The binder covered an extended, mostly helical surface of a Bacillus ParB/Sulfiredoxin domain-containing protein. At one end lay a patch of nonpolar side chains edged with charges, and at the other a more polar stretch of helices and loops. The starting design, a 63-residue minibinder, laid two helices and their connecting loop across both.

Target sequence: MSEIISALDLLHPKQIRFHESYEHKRLEQICRVMESEGVLRNPPLVSELSDGNYLLLDGAHRMKAMMALGCKRVAVQVVPDEKIKIRAWNHLLPMGEWINNLKKEPTIIWSDKIIGNKRLLVKITEANKQEHFLYARDLNGDLFTHLEIWHRIVGLYQHEYTVRRHSNDTEVWPHSNEILMSYPEYSLMELKKIIEAKFLMPAGVTRTTLSGRLLNLRIPLHILRTEVYPAGEWETLCGNWSKCLRLYDEPIYVYDA

Starting binder: MSKKTKEFFKKYDELNKEEDDFNKIFNKALSQDTSDEERKKLFKAKGKFMVKMKDKYDKLFDY

Computed backbone of the complex, before any changes:
Amino acid sequence: MSEIISALDLLHPKQIRFHESYEHKRLEQICRVMESEGVLRNPPLVSELSDGNYLLLDGAHRMKAMMALGCKRVAVQVVPDEKIKIRAWNHLLPMGEWINNLKKEPTIIWSDKIIGNKRLLVKITEANKQEHFLYARDLNGDLFTHLEIWHRIVGLYQHEYTVRRHSNDTEVWPHSNEILMSYPEYSLMELKKIIEAKFLMPAGVTRTTLSGRLLNLRIPLHILRTEVYPAGEWETLCGNWSKCLRLYDEPIYVYDA
Amino acid sequence: MSKKTKEFFKKYDELNKEEDDFNKIFNKALSQDTSDEERKKLFKAKGKFMVKMKDKYDKLFDY
């Protein structure tokens, strides 16, 4: 059996720890599609925590859909820490009253220059290429001090404005009437520390990258719903998947209809 | 969808509306010319609200 297929597992939903706070307005549609197709197309990605539970790295919508459908177990790909890189999503959104509210935040300093050796909250880029660098007023605040302010920043706009996510690896410039919010990267270690302390990251700011993501397994929902653990059928499915894997070592486009 | 799943989404939509309503009121209050002390109280109230909503969602998902 392929080494990568041994990373697949069936876990109890209560073993899963979410890392983002956000609202899923499209959950019902995702459930409809999943139920109509009768499969989970791609397993969500998890990383093992020190307490034996699992940090959900990617696939929150699919995970919530399995839970909403009453699944007895969830299918995941368990990823070793050394294969995980936590990047960032940058947020592109319209100007609006939220920026005025951000300027009124008493715990935030606005700077036109980087303050060396201090943790950045966010970089703001305007259409005229003007940049602003936001820092906590408590410049020596710890990880959790910064996390609290980070939630406040994202919370000013995430519920009222359409946010377009862009990889922090590519350059994107806002049009006139737009703002680009460029968030810093956190390490996997920091993310785990946050989650183990029972806090969350703001919605839509972390971006998990890895090599060897399993796609198109089309795991039958029957496997996830049956009362008795389906050990024999699961072993058979894993064996079949192992025979038909193709590794791509170059960038590809996948149509995800 | 099953009757149970439709009932789930009725409750889910109610929680979404509760959260949306709170955020509208919160953001309107922040946009006013408020003191630093009033702003601290607003964020404290939002924190308490978020904890309450998390508990409600967890119970709905049987999580």

All structures and binding effects here were computed rather than measured, so they may be mistaken. Each step was made on the best design so far, called the reference, and compared with it.

## Step 1: Y63R

Tyr63, the binder's last residue, rested against target Lys14, Phe18 and Met67 and hydrogen-bonded to the backbone of Ile16. For Y63R, the predicted outcome was a loss of affinity. The arginine only grazed target Pro13, and binder Asp20 lost its salt bridge to target Lys25. In this pose, arginine apparently found little to replace the ring's contacts. The substitution was dropped.

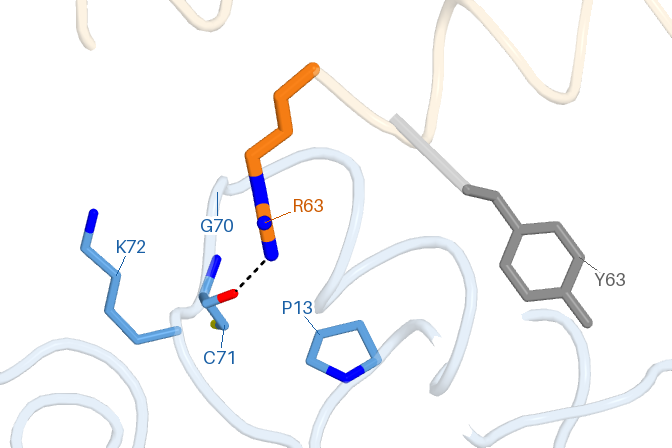
Y63R near target Pro13, Gly70, Cys71 and Lys72, with the old binder overlaid on the new pose, the old side chain gray, the new one orange and target residues blue. These views use one predicted model apiece and draw its polar contacts as dashes; the discussion ignores those that don't recur across predictions.

## Step 2: D62E

Binder Asp62 only brushed target Lys14. With D62E in place, the binder was predicted to bind far worse. Glu62 made no lasting contact, and neighboring Tyr63 lost its hold on target Ile16, Phe18 and Met67. One extra methylene may have unsettled the tail, though that hardly explained so large an effect. Aspartate stayed.

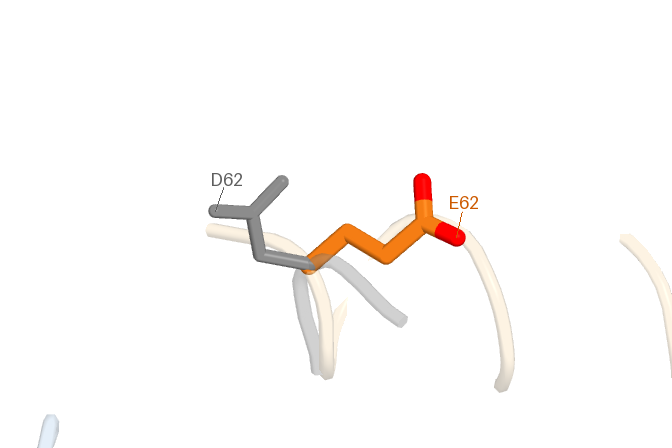
D62E, with no target residue near enough to draw.

## Step 3: F43W

Phe43, in the binder's second helix, lay against target Glu105 and Arg152. Relative to the reference, F43W probably bound better, according to the prediction. Tryptophan kept both contacts, reached target Leu156 and hydrogen-bonded to Glu105. Its larger ring carries an NH donor that phenylalanine lacks, which likely suited a site mixing nonpolar surface with a carboxylate. This design became the reference.

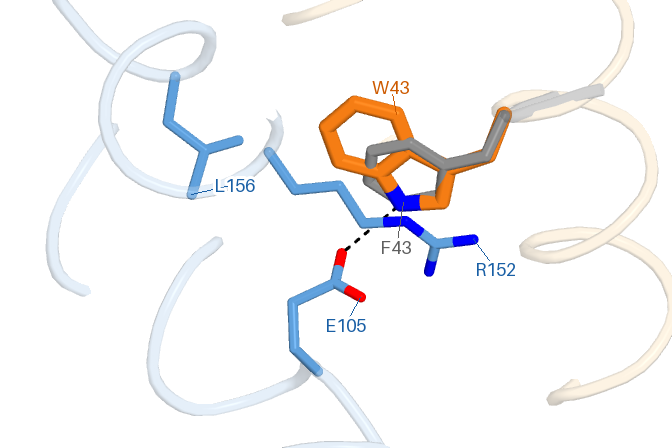
F43W with target Glu105, Arg152 and Leu156.

## Step 4: N27Q

Asn27, in the binder's first helix, hydrogen-bonded to target Glu160 and, through its backbone, to Asn101. N27Q left the modelled association essentially unaltered. The longer amide bonded to the backbone of target Gly155 and leaned on Glu160, while binder Ser31 lost its backbone hydrogen bonds. The exchange seemed roughly even, and Asn27 was retained.

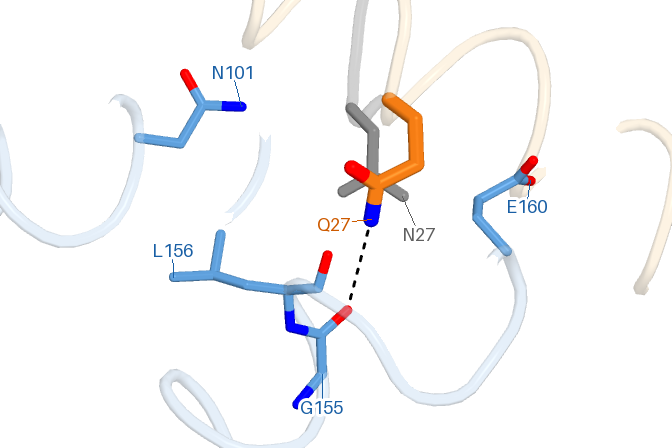
N27Q with target Asn101, Gly155, Leu156 and Glu160.

## Step 5: S31T

Ser31, in the binder's connecting loop, touched target Glu97 and made backbone hydrogen bonds to Asn101 and Lys104. For S31T, the prediction was little change in affinity. Threonine merely skimmed Asn101, but the backbones of binder Leu30 and Gln32 now bonded to it. The loop appeared to have redistributed its contacts for no net gain, and the reference stood.

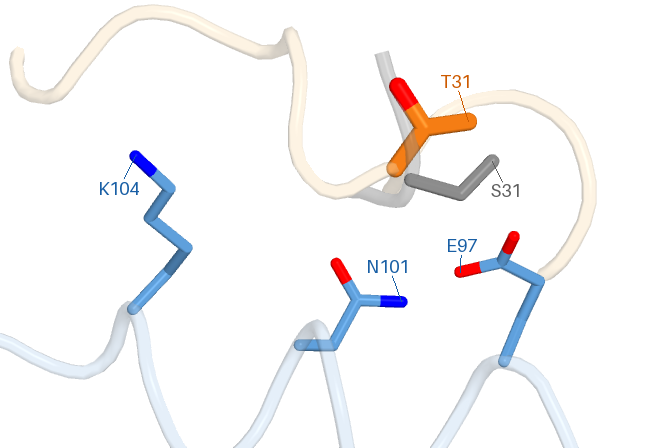
S31T with target Glu97, Asn101 and Lys104.

## Step 6: F61D

Phe61, near the end of the binder's second helix, sat against target Leu27, Lys64 and Met67. Given F61D, the binder was expected to bind much worse. Aspartate formed a salt bridge with Lys64 but gave up Leu27 and Met67, and binder Tyr63 lost contacts too. An ion pair was probably poor compensation for uncovering nonpolar surface. Phenylalanine stayed.

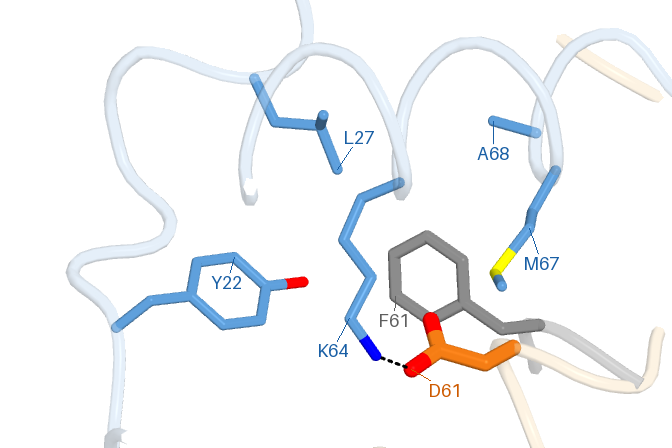
F61D with target Tyr22, Leu27, Lys64, Met67 and Ala68.

## Step 7: E19Q+L30M+W43L

Binder Glu19 touched target His159, Leu30 lightly met the surface around Asn101 and Leu156, and Trp43 engaged Glu105, Arg152 and Leu156. Against the reference, E19Q+L30M+W43L had far weaker predicted binding. None of the new side chains held a steady contact, and binder Asn27 lost its hydrogen bonds. Losing the indole was a plausible cause, but the three effects could not be separated. All were discarded.

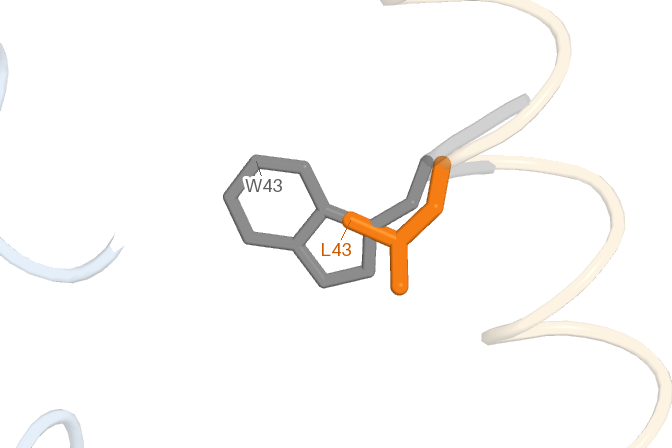
W43L, with the old binder overlaid on the new pose and no target residue near enough to draw.

## Step 8: M1F

The binder's first residue, Met1, lay on target Glu28 and Arg32. Relative to the reference, M1F did not appreciably alter the computed association. The ring added target Cys31 and Leu69, while binder Glu19 and Asn27 lost contacts elsewhere. Extra packing at a presumably mobile chain end may have been worth little. Met1 remained.

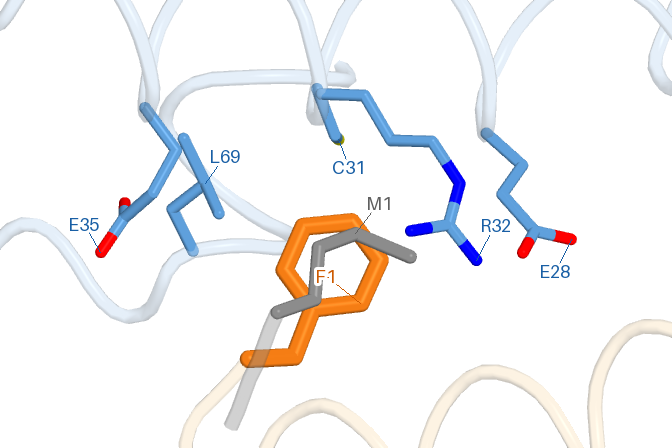
M1F with target Glu28, Cys31, Arg32, Glu35 and Leu69.

## Step 9: Y63R

In the reference carrying Trp43, binder Tyr63 contacted target Phe18 and Met67 and bonded to the Ile16 backbone. For Y63R here, the predicted outcome was about the same affinity. Arginine hydrogen-bonded to the backbones of target Pro13, Lys14 and Ile16, although it sat near the like-charged Arg17. Unlike in step 1, it seemed to find enough partners to offset the lost ring. It was not adopted.

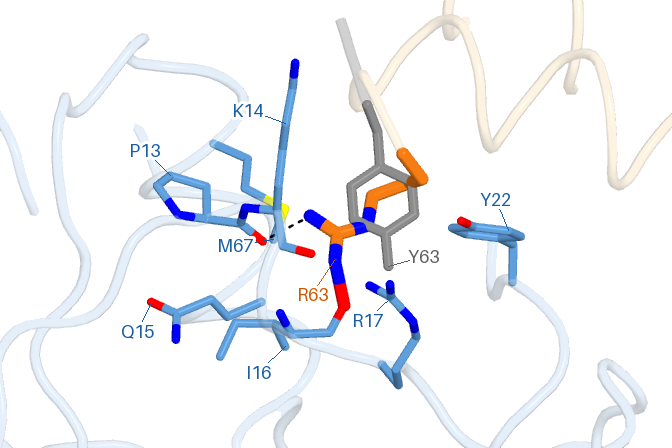
Y63R with target Pro13, Lys14, Ile16, Arg17 and Met67.

## Step 10: L30M+W43F+M50F

Binder Leu30 made only glancing contacts, Trp43 occupied its site by target Glu105, and Met50 had no steady partner. With L30M+W43F+M50F, the binder was predicted to bind far worse. Phe50 reached target Leu200 and the Met30 backbone bonded to Asn101, but Phe43 lacked the Glu105 hydrogen bond and the Leu156 contact. Undoing step 3 probably contributed, though the other substitutions may also have cost something. The reference was unchanged.

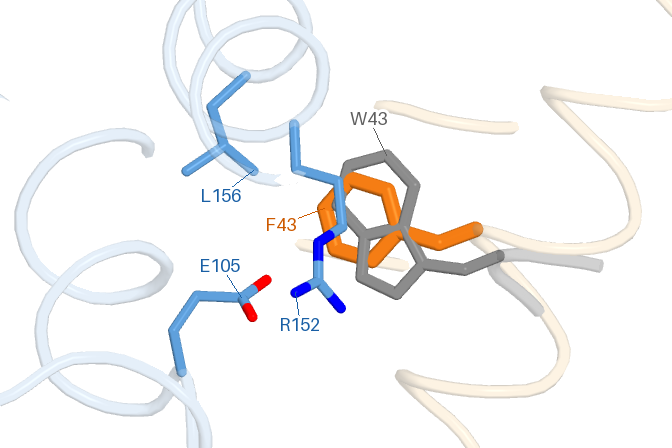
W43F with target Glu105, Arg152 and Leu156.

## Step 11: R39E

Arg39, in the binder's second helix, formed a salt bridge with target Glu105, lay against Lys104 and bonded to the Asn101 backbone. Compared with the reference, R39E likely bound worse in the model. Glutamate scarcely reached target Lys104 and Pro106, and binder Trp43 stopped packing against Glu105. Reversing the charge beside that carboxylate plausibly disturbed both binder residues' interactions with it. Arginine was kept.

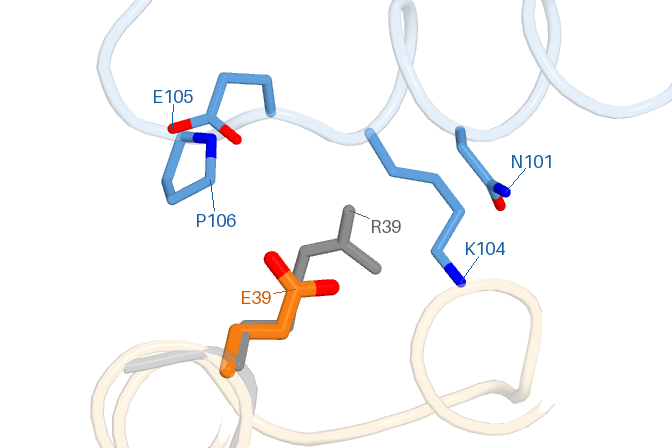
R39E with target Asn101, Lys104, Glu105 and Pro106.

## Step 12: M1H+R39S+W43D

Binder Met1 touched target Glu28 and Arg32, while Arg39 and Trp43 converged on Glu105. M1H+R39S+W43D greatly weakened the predicted association. The binder took a different pose, with Asp43 paired to target Arg246 and neither His1 nor Ser39 in steady contact. Removing both partners of Glu105 may have released the original site, although no single substitution could be blamed. None was carried forward.

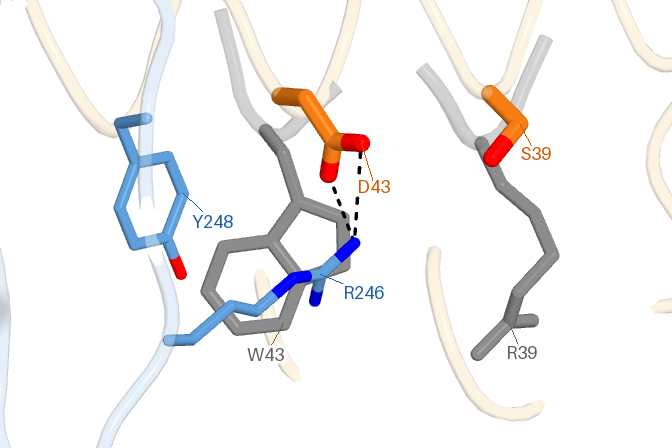
W43D and R39S with target Arg246 and Tyr248, the old binder overlaid on the new pose.

## Step 13: F9L+E19V+D36W

Binder Phe9 covered target Leu27, Glu28 and Cys31, Glu19 touched His159, and Asp36 had no regular partner. For F9L+E19V+D36W, the computed affinity was about unchanged. Leu9 kept Leu27 and Glu28 but not Cys31, Val19 barely reached His159, and Trp36 settled on target Pro106. Gains and losses may have cancelled, and the set was left behind.

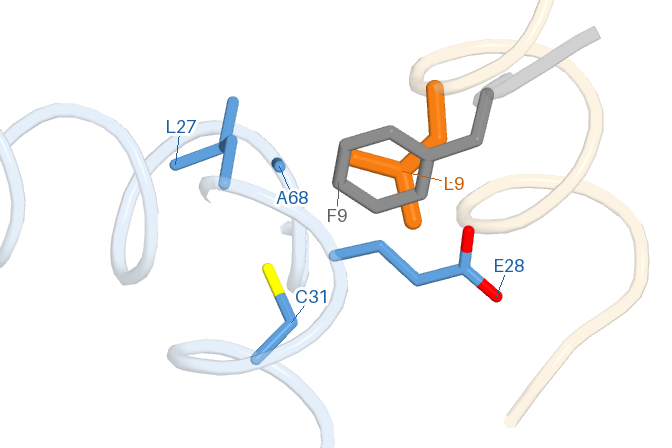
F9L with target Leu27, Glu28, Cys31 and Ala68.

## Step 14: Q32S

Gln32, in the binder's loop, made only light contact with target Lys104. With Q32S, the binder was expected to bind about equally well. Serine was just as peripheral, and binder Ser31 gained a hydrogen bond to target Asn101. Side-chain length seemed to matter little here, and Gln32 stayed.

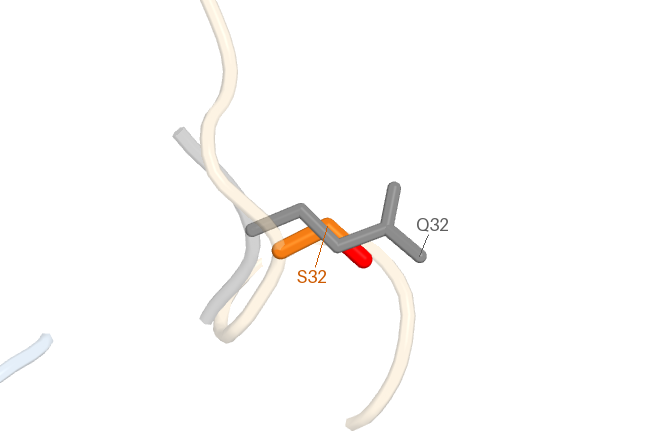
Q32S, with no target residue near enough to draw.

## Step 15: L30I+K40E+Y63R

Binder Leu30 grazed target Leu156 and its surroundings, Lys40 had no steady contact, and Tyr63 engaged Ile16, Phe18 and Met67. Relative to the reference, L30I+K40E+Y63R had better predicted binding. Ile30 packed against Leu156, Glu40 formed a salt bridge with target Arg152 despite the nearby Glu148, and Arg63 bonded to the Met67 backbone. Because Y63R alone had not helped this reference, the other two were likelier contributors, but neither was tested alone. All three entered the new reference.

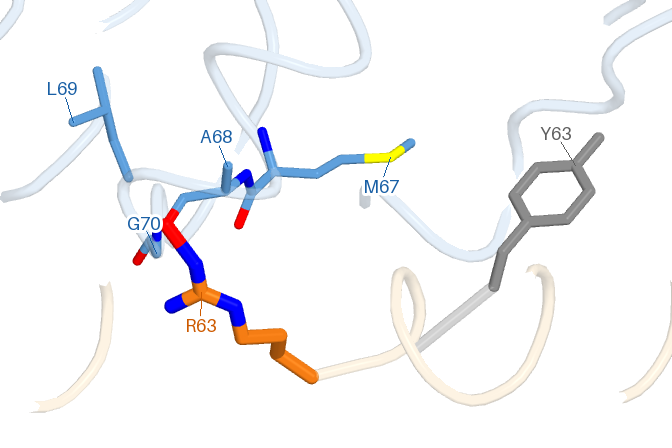
Y63R with target Met67, Ala68, Leu69 and Gly70, the old binder overlaid on the new pose.

## Step 16: S31T

Binder Ser31, now next to Ile30, hydrogen-bonded to target Asn101. In this setting, S31T strengthened the modelled association. Threonine itself hardly touched Asn101, but the Ile30 backbone bonded to it, and binder Gln32 met target Asn100. Similar shifts had brought no gain in step 5, so contacts alone did not explain the difference. Perhaps the branched side chain seated the loop better beside isoleucine. This became the reference.

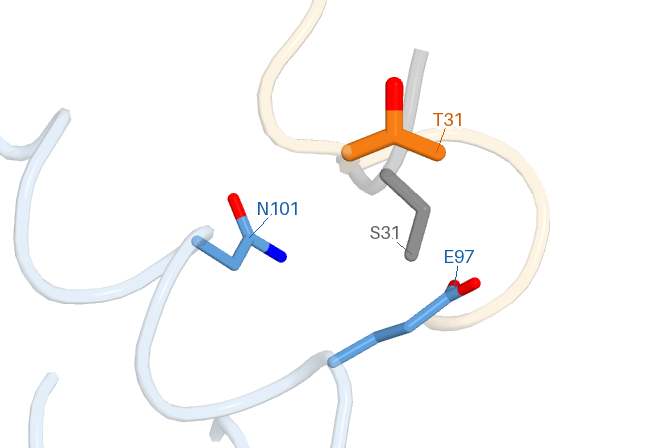
S31T with target Glu97 and Asn101.

## Step 17: W43F+K46R+F61Y

Binder Trp43 held target Glu105, Arg152 and Leu156, Lys46 skimmed Gly155 and His159, and Phe61 rested on Lys64 and Met67. For W43F+K46R+F61Y, the predicted outcome was a large loss of affinity. No reliable pose emerged, so new contacts could not be read. Altering aromatic residues at both ends of the interface may have been too disruptive. The reference held.

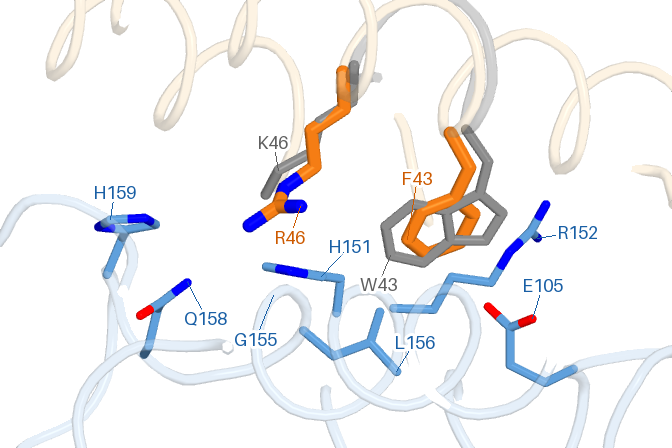
W43F and K46R with target Glu105, Arg152, Gly155, Leu156 and His159.

## Step 18: T5Y

Thr5, early in the binder's first helix, hydrogen-bonded to the backbone of target Ala68. With T5Y, the binder was predicted to bind far worse. Its pose changed, with tyrosine against target Gln29 and Arg32 and hydrogen-bonded to the latter. The ring was probably too bulky for the spot threonine had filled, and it was not kept.

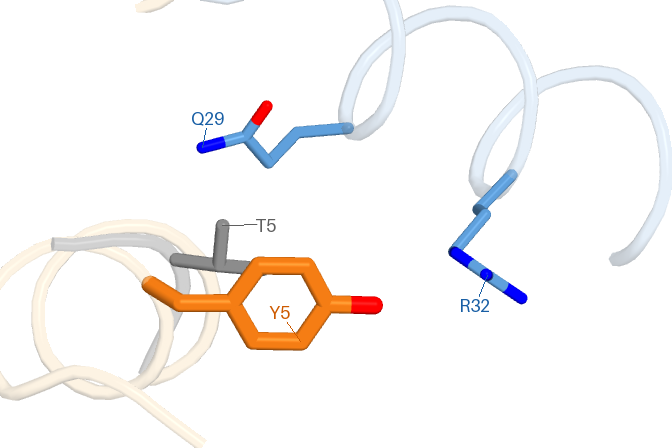
T5Y with target Gln29 and Arg32, the old binder overlaid on the new pose.

## What the predictions favored

The best design overall came from step 16 and carried L30I+S31T+K40E+F43W+Y63R. Its predicted binding was far better than that of the starting design, and its interface was modelled with confidence.

Final binder: MSKKTKEFFKKYDELNKEEDDFNKIFNKAITQDTSDEEREKLWKAKGKFMVKMKDKYDKLFDR

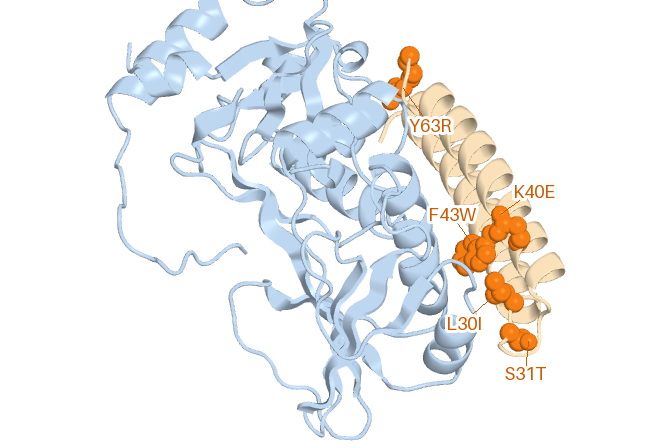
The final complex, with the target pale blue, the binder pale orange and the side chains that differ from the start as orange spheres.

At the polar end of the site, the predictions favored tryptophan at binder position 43, covering target Arg152 and Leu156 while donating a hydrogen bond to Glu105, and a positive charge at 39 to pair with that same glutamate. Glu40 opposite target Arg152 and Ile30 against Leu156 were supported only as part of a group, and Thr31 helped only once that group was present.

At the other end, they favored a nonpolar ring at binder position 61 over target Lys64 and Met67, a small hydrogen-bonding side chain at 5 beside Ala68, and aspartate at 62. Binder Phe8, Phe9 and Tyr12 covered the patch around target Leu27 and Ala68, while Asp20, Asn23 and Asn27 met Lys25, His159 and Glu160, although most of these were never varied. Binder positions 1, 27 and 32 tolerated the substitutions tried singly, and the effect of arginine at 63 depended on context.

The changes to avoid, by these predictions, were a negative charge at binder position 39 or 61, a bulky ring at 5, a longer acid at 62, and giving up Trp43, a change shared by several of the poorest combinations.